The target is a bacterial DUF1330 domain-containing protein, and the site on it is a surface formed by helices. The binder is a nanobody of 121 residues.

Target sequence: MNKGYWVVAYRSISDESALKTYGELAGAAIAANGGTLLVRTTGGLEVHEAGLKQRTVVVEFPSFEQAQRTYASDAYQAALRALGTAAERDFRIVEGVDQ

Starting nanobody: ELQLVESGGGLVQAGGSLTVSCAASGSTSRIVLMGWSRQAPGKERELVAEIFSNGKLYYADTVKGRFTISRDNAKNTLYLQMNSLKPEDTAMYYCAARQLLGDGWRSRDYWGQGTQVTVSG

Co-folded model of the target and the binder:
Amino acid sequence: MNKGYWVVAYRSISDESALKTYGELAGAAIAANGGTLLVRTTGGLEVHEAGLKQRTVVVEFPSFEQAQRTYASDAYQAALRALGTAAERDFRIVEGVDQ
Amino acid sequence: ELQLVESGGGLVQAGGSLTVSCAASGSTSRIVLMGWSRQAPGKERELVAEIFSNGKLYYADTVKGRFTISRDNAKNTLYLQMNSLKPEDTAMYYCAARQLLGDGWRSRDYWGQGTQVTVSG
């Protein structure tokens, strides 16, 4: 079964307090649904072409379907309400290659 | 361990106002959101309003502009001021809270027993 991924490139952040609350709620939602945080920008970030020097997040899930269900879950939707318009993001849910 | 008790429901005429309250007691630390949901007979429970730990608010479109959620942290009490009430607002109103557990990765939801709001006319 191929893994599923959230690949999230932030474009801007306009409210750090809202982002912090989102992170607490999103973290709990991800963990409850078997997600593993693989990347959250803490230091190293190199940018080329159209890339932005902004927060980058990658989360791995047991399957593409689980990645989709986690996004739609009540727990994650509450996190999105906390985020509101505090960030603009390129948010992709993608299927991983064969393992 | 966290307990939520709603009060203030009752019968009110269409166009009227009512405030419902939710008293939180017990272990009240690390609550990241509190809110109100409602359930009318024969319908699924729906989210009405939320207040997050940073003070940010959310309202369902059906109540936006008419309802106001607020919290008194000193009293550990959540309020929902409901104005311009309609018969469609008739429901059992439930207080809810989401609390982060000590590991920071798990959470627990708590619900009150509900308070009935009936809008006539």
């Amino acid at each position: 079964m191929n893994k599923g991924y959230w690949v999230v490139a932030y474009r801007s952040i306009s409210d750090e307090s809202a982002l912090k609350t989102y992170g607490e709620l999103a973290g709990a939602a991800i963990a409850a649904n078997g997600g593993t945080l693989l990347v959250r920008t803490t230091g190293g970030l190199e940018v080329h072409e159209a890339g932005l020097k902004q927060r980058t997040v990658v989360v791995e899930f047991p399957s593409f379907e689980q990645a989709q269900r986690t996004y739609a879950s009540d727990a994650y939707q509450a996190a999105l309400r906390a985020l509101g318009t505090a960030a603009e993001r390129d948010f992709r849910i993608v299927e991983g290659v064969d393992q | 361990e966290l307990q939520l008790v709603e009060s203030g429901g009752g019968l009110v005429q269409a166009g009227g106002s009512l405030t419902v309250s939710c008293a939180a007691s017990g272990s009240t630390s690390r609550i990241v959101l509190m809110g109100w949901s409602r359930q009318a007979p024969g319908k699924e429970r729906e989210l009405v309003a939320e207040i997050f730990s940073n003070g940010k608010l959310y309202y369902a479109d059906t109540v936006k502009g008419r309802f106001t959620i607020s919290r008194d942290n000193a009293k550990n009490t959540l309020y929902l001021q409901m104005n311009s009430l309609k018969p469609e607002d008739t429901a059992m109103y439930y207080c809810a809270a989401r609390q982060l557990l000590g590991d920071g990765w798990r959470s627990r939801d708590y619900w009150g027993q509900g308070t009935q709001v009936t809008v006539s006319g």

Residues are numbered sequentially along each chain, not by an antibody scheme. The site takes in target residues S17, A18, T21, E24, L25, G27, A28 and A31 from one helical stretch, and A78, R81 and A82 from another. All structures and binding effects described here are computed, and none is measured. Each mutant is made from the working design, meaning the best so far, and compared with it.

In the starting nanobody, N54 of CDR2 forms a hydrogen bond with target S17. Does N54F render the binder less effective at binding the target?

No, it is predicted to be about equally effective, and the edit is not kept. F54 gives up the hydrogen bond and lies against target A18, T21 and A82. Elsewhere, binder E50 and K56 gain contacts with target R81 and binder R98 with target L25, while binder F52 loses target T21. The gains and losses may roughly cancel.

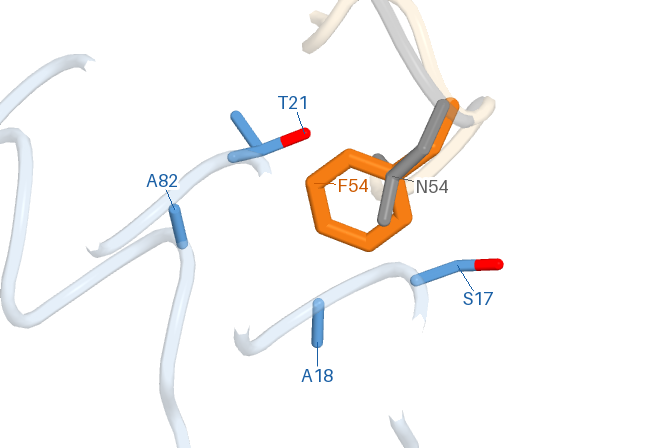
N54F is shown with the old side chain in gray, the new one in orange, and target S17, A18, T21 and A82 in blue. Throughout, dashed lines are the polar contacts of just the one model drawn; a bond that most other predictions lack is treated as absent in the text.

Binder V32 in CDR1 rests against target L25, and binder L100 in CDR3 against target E24. What does V32M+L100Y do to the binder's affinity?

It lowers the predicted affinity, so both edits are dropped. M32 touches target E24 as well as L25, and Y100 stays against E24 while hydrogen bonding to its backbone. Binder F52, however, loses target T21. The larger side chains may disturb the neighbouring fit, though neither edit can be blamed alone.

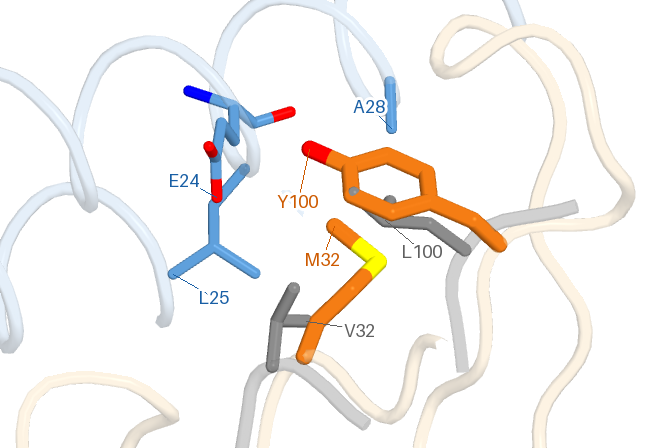
V32M+L100Y is shown with target E24, L25 and A28.

The ring of binder F52, in CDR2, sits among target T21, L25, R81 and A82. Could you say whether F52D is likely to hurt the interaction?

Yes, it is predicted to hurt, and F52 stays. The mutant cannot be placed reliably on the target, so its contacts are unknown. A short, charged aspartate is probably a poor substitute for a nonpolar ring that spans both helical stretches.

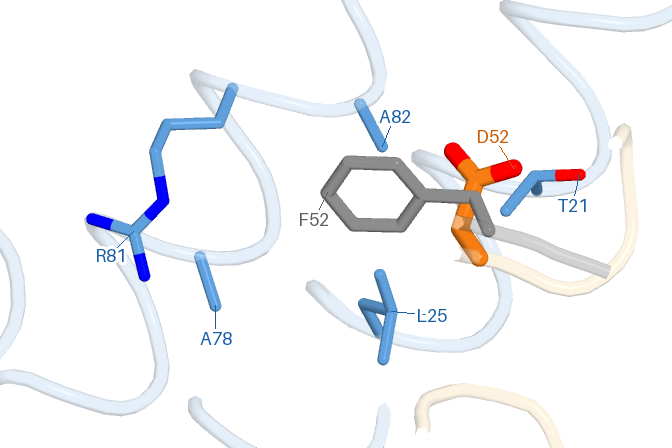
F52D is shown with target T21, L25, A78, R81 and A82.

Binder E50, also in CDR2, forms a salt bridge with target R81. What outcome would you predict for E50W on complex formation?

Complex formation is predicted to be strongly disfavoured, and the edit is discarded. No dependable bound arrangement emerges. Tryptophan removes the negative charge that pairs with the arginine and adds considerable bulk, and either change could be responsible.

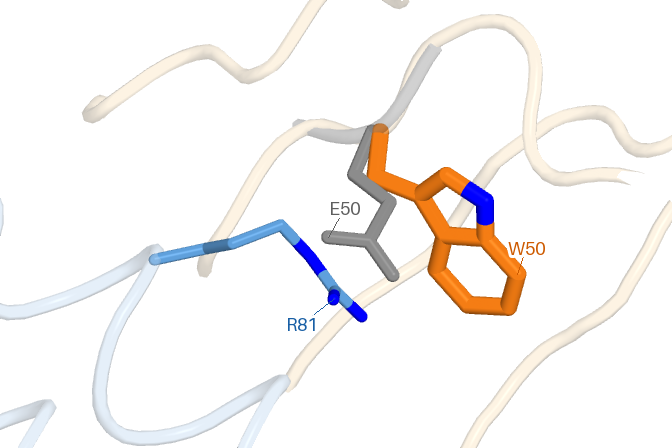
E50W is shown beside target R81, with the mutant laid onto the working design's pose.

E50T puts a small polar side chain in place of that same partner of target R81. Does it make the binder less effective?

Yes, far less effective in the prediction, so E50 remains. Again the binder's position on the target is uncertain. Since a small replacement fares badly just as a large one does, the missing salt bridge is a likelier explanation than crowding alone.

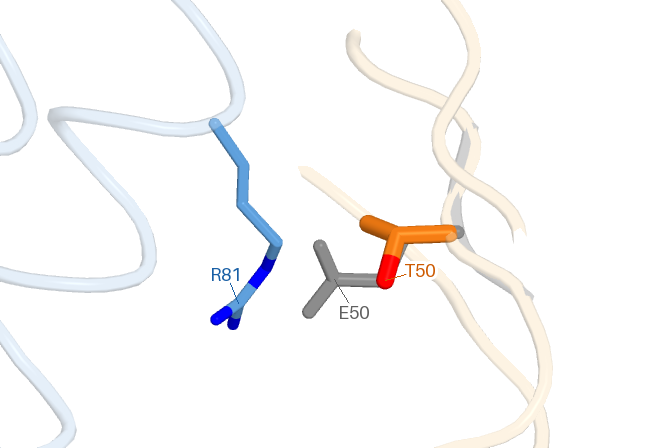
E50T is shown beside target R81, with the mutant overlaid on the working design's pose.

V32Y places an aromatic ring where the binder's valine meets target L25. What does it do to affinity?

It lowers the computed affinity sharply and is not kept. The modelling gives no trustworthy complex from which to read contacts. One plausible reading is that the space beside target L25 suits a compact aliphatic group and cannot take a rigid ring tipped with a hydroxyl.

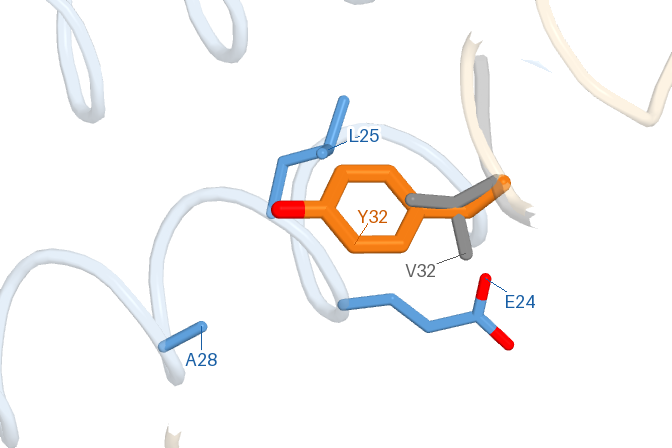
V32Y is shown with target E24, L25 and A28, the mutant being laid onto the working design's pose.

Binder T28 lies in CDR1 and has no persistent contact with the target. Is T28V likely to hurt the interaction?

No, the interaction is expected to stay about the same, and the working design is unchanged. V28 makes no lasting contact either. Exchanging a hydroxyl for a methyl group probably matters little at a position that does not engage the target.

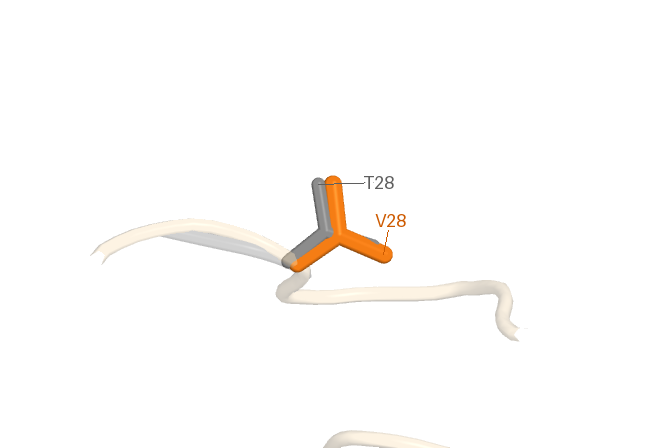
T28V is shown with no target residue near enough to be drawn.

F52L keeps a hydrophobic side chain where the binder meets target T21, L25, R81 and A82. How would you expect it to affect complex formation?

Complex formation is predicted to be heavily disfavoured, and F52 is retained. The mutant finds no convincing placement. Hydrophobic character alone seems insufficient here, which suggests that the breadth and flat face of the phenyl ring matter.

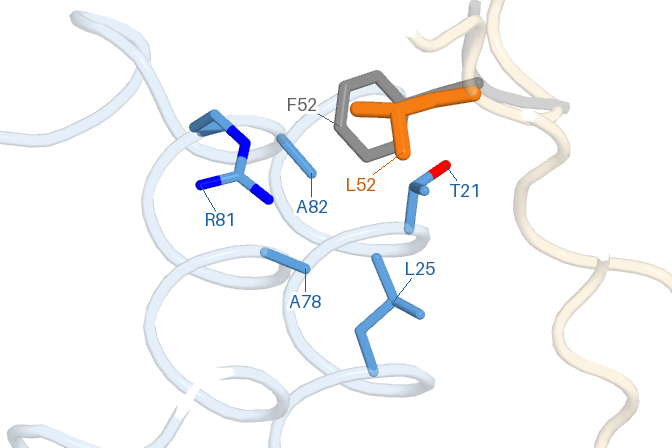
F52L is shown among target T21, L25, A78, R81 and A82.

Binder R98, in CDR3, only grazes target L25, D74, A75 and A78. Does R98I render the binder less effective?

No, it is predicted to be more effective, and R98I enters the working design. I98 settles against target L25, although binder L33 loses its packing with L25 and binder W105 its packing with target A31. A branched nonpolar side chain probably suits the leucine better than a long charged one, which is costly to take out of water.

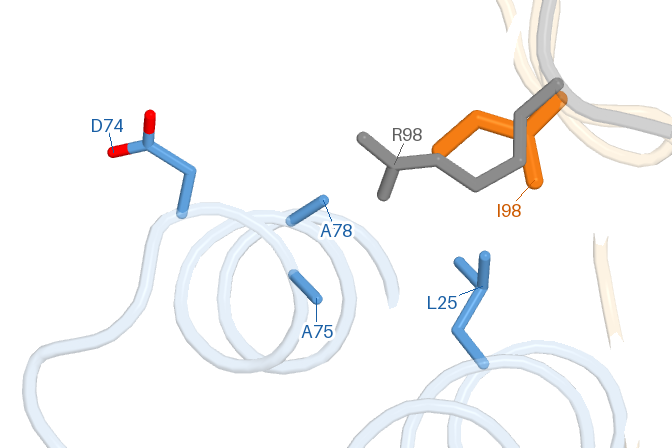
R98I is shown with target L25, D74, A75 and A78.

Binder Y58, in CDR2, lies against target R81. What does Y58W do to affinity for the target?

It raises the predicted affinity, so the working design now carries Y58W+R98I. W58 lies against the same arginine, and no new partner accounts for the gain. Arginine often stacks well on aromatic rings, and the larger, electron-rich indole may offer it a better surface.

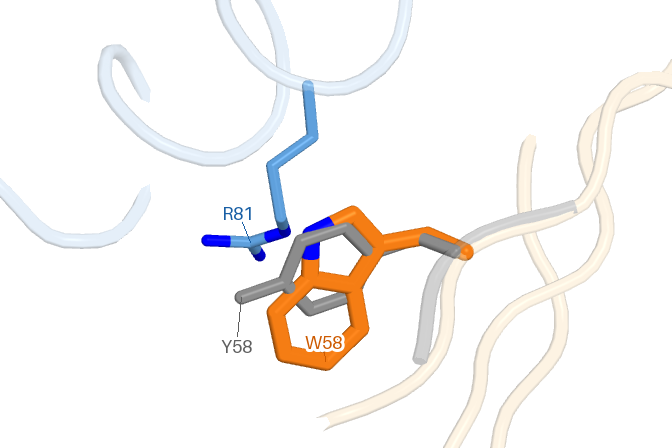
Y58W is shown beside target R81.

E50Q turns the binder's acid, which is salt-bridged to target R81, into an amide of similar shape. Could you tell whether this is likely to hurt the interaction?

Yes, the modelled interaction suffers, and E50 is kept. Q50 still reaches target R81, but through a hydrogen bond in place of the salt bridge. With size nearly unchanged, this points to the negative charge, which the tryptophan and threonine mutants also lack.

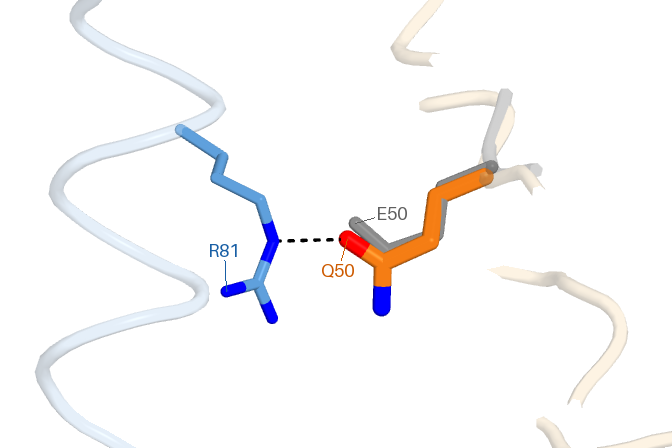
E50Q is shown beside target R81.

Binder K56, in CDR2, leans on target A82. What do you predict K56V does to complex formation?

Complex formation is predicted to be strongly disfavoured, so K56 stays. V56 only brushes target A82. Lysine's long, flexible chain or its charge may suit this spot in a way valine cannot, but so modest a change in contact does not fully explain so large a loss.

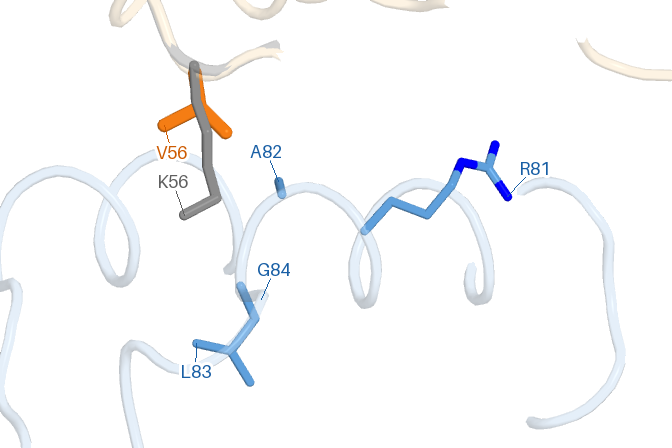
K56V is shown with target R81, A82, L83 and G84.

In the working design, V32 touches target L25, while W105 of CDR3 now just skims target G27, A28 and A31. Does V32I+W105S leave the binder less effective?

No, it is computed to be more effective, and both edits join the working design. I32 reaches target T21 and E24 as well as L25, and binder E50 adds close packing to its salt bridge with target R81. S105 skims the same residues as the tryptophan. Isoleucine's extra carbon may fill the space better, but the edits arrive together and neither can claim the credit.

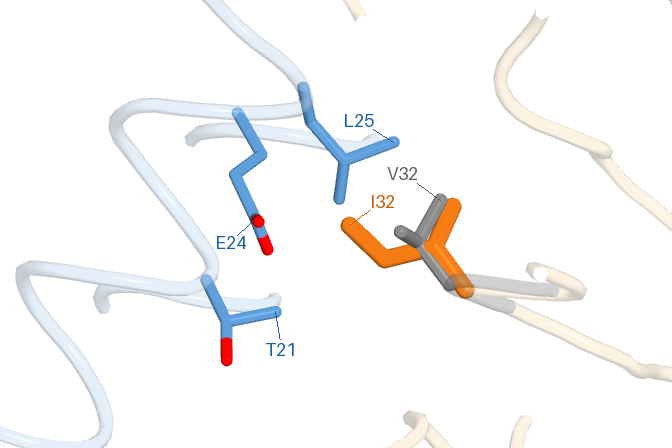
V32I is shown with target T21, E24 and L25.

Binder I32 now contacts target T21, E24 and L25, and binder W58 lies against target R81. What does I32F+W58Q do to affinity?

It greatly lowers the predicted affinity, and neither edit is kept. The binder sits differently on the target, with F32 against target L25, A28 and A75, and Q58 hydrogen bonded to the backbone of target R81. A ring at position 32 may force the shift, in keeping with V32Y, but losing the indole at position 58 could matter as much.

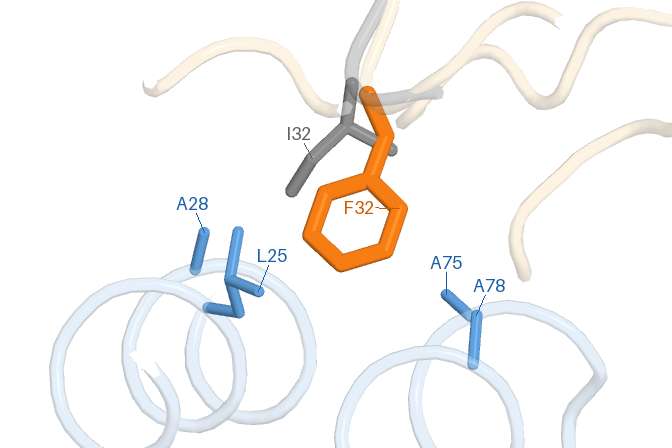
I32F is shown with target L25, A28, A75 and A78, the old binder being laid onto the new pose.

Binder S105 has only glancing contact with target G27, A28 and A31. Would you say S105D is likely to hurt the interaction?

No, the predicted interaction stays about the same, and S105 remains. D105 is similarly marginal, brushing target A28 and A31. The position probably lies at the rim of the interface, where a new charge can remain in water.

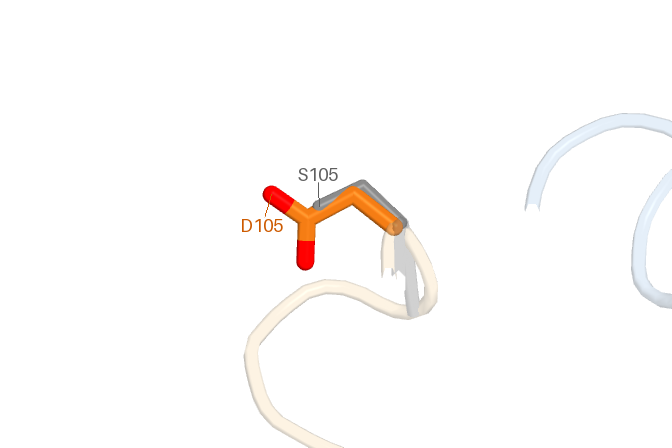
S105D is shown with no target residue close enough to be drawn.

Binder G104, in CDR3, comes only lightly against target E24 and A28. What outcome do you predict for G104H on complex formation?

It is predicted to leave complex formation essentially unaffected and is not adopted. H104 holds no steady contact with the target, although binder S105 now presses against target G27 and forms a backbone-to-backbone hydrogen bond with target A28. These added contacts bring no evident benefit, perhaps because adjusting the loop has a cost of its own.

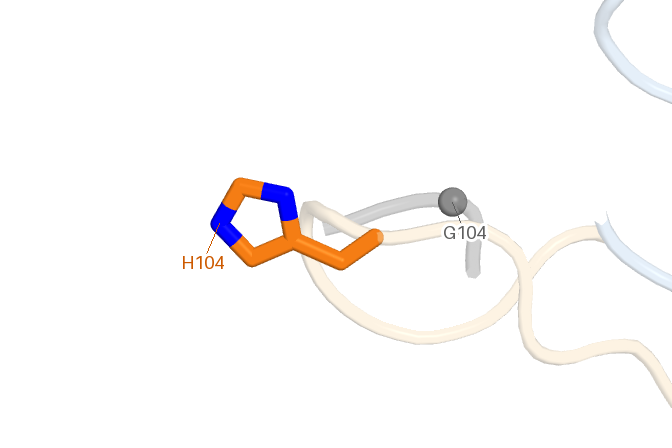
G104H is shown without target residues, none being near enough to draw.

I32Q puts a polar amide where the binder's isoleucine meets target T21, E24 and L25. Does it render the binder less effective?

Yes, it is predicted to be less effective, so I32 stays. Q32 hydrogen bonds to target E24 and still touches L25, but no longer lies against T21. Binder I98 also loses target L25, and binder L100 loses target E24. The new hydrogen bond apparently fails to repay the loosening of this nonpolar cluster.

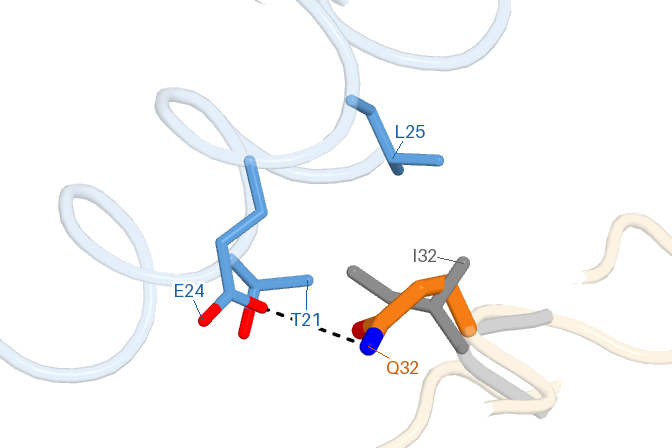
I32Q is shown with target T21, E24 and L25.

In the present working design, K56 makes only faint contact with target A82. What does K56W do to the binder's affinity?

It lowers the modelled affinity by a wide margin and is rejected. W56 spreads over target D15, A18 and A82, while binder N54 loses its hydrogen bond to target S17. N54F loses that bond without harm, so it may not be the whole cause. Both valine and tryptophan remove a flexible, positively charged side chain from position 56, which could be the shared problem.

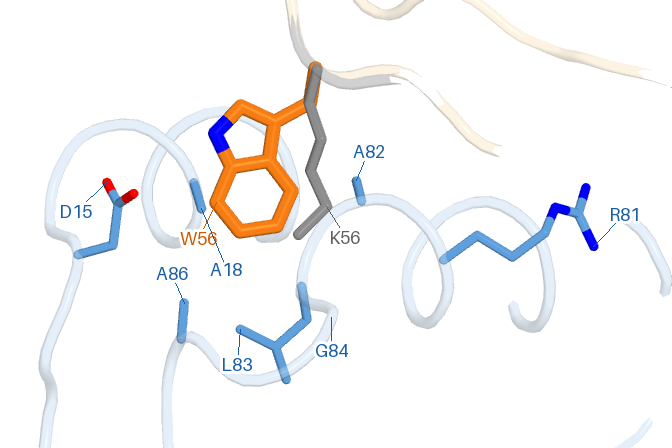
K56W is shown with target residues including D15, A18, R81 and A82.

Binder F52 still sits among target T21, L25, R81 and A82. Could you say whether F52E is likely to hurt the interaction?

Yes, it is expected to hurt badly, and F52 is kept. No reliable bound structure is obtained. Although target R81 is nearby, an acid probably cannot make up for the lost ring, a reading that also fits the aspartate and leucine mutants.

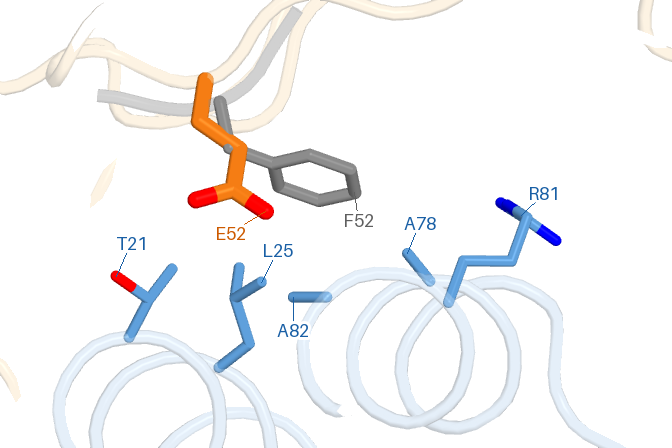
F52E is shown with target T21, L25, A78, R81 and A82.

The best design overall carries V32I+Y58W+R98I+W105S. It is predicted to bind far better than the starting nanobody, and its interface is modelled with confidence.

Final sequence: ELQLVESGGGLVQAGGSLTVSCAASGSTSRIILMGWSRQAPGKERELVAEIFSNGKLWYADTVKGRFTISRDNAKNTLYLQMNSLKPEDTAMYYCAAIQLLGDGSRSRDYWGQGTQVTVSG

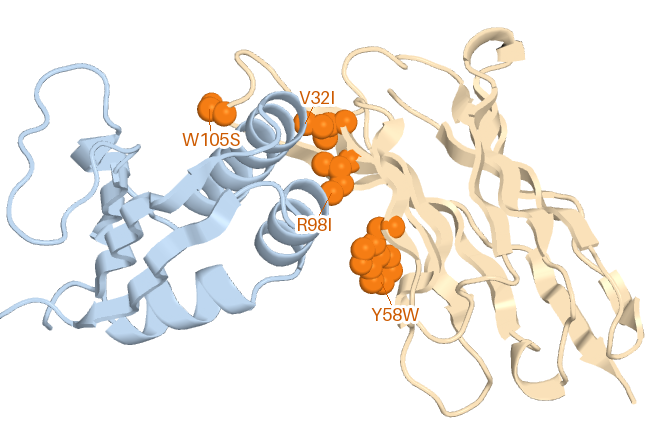
The whole final complex is shown with the target in pale blue, the binder in pale orange, and the side chains of V32I+Y58W+R98I+W105S as orange spheres.

The predictions favour a binder organised around target R81 and L25. At R81 they favour a negative charge from binder E50 and a broad aromatic face at position 58, where tryptophan does better than tyrosine, with framework L47 lying alongside. Binder F52 links R81 and A82 to T21 and L25 on the other helical stretch, and neither leucine nor an acid replaces its ring.

Around target L25, the predictions favour branched aliphatic side chains: isoleucine at binder position 98, and valine or isoleucine at 32, the gain with I32 being seen only together with W105S. Binder L100 rests against target E24 and binder N54 hydrogen bonds to target S17, though phenylalanine does about as well at 54. Binder positions 28 and 104 tolerate the edits tried, as 105 tolerates aspartate.

In the binder, the predictions argue against neutralising E50, removing the ring of F52, putting an aromatic ring or a polar amide at position 32, and trading K56 for a hydrophobic residue, however slight its contact looks. They favour keeping the charge pair and the close nonpolar fit intact over adding contacts that disturb them.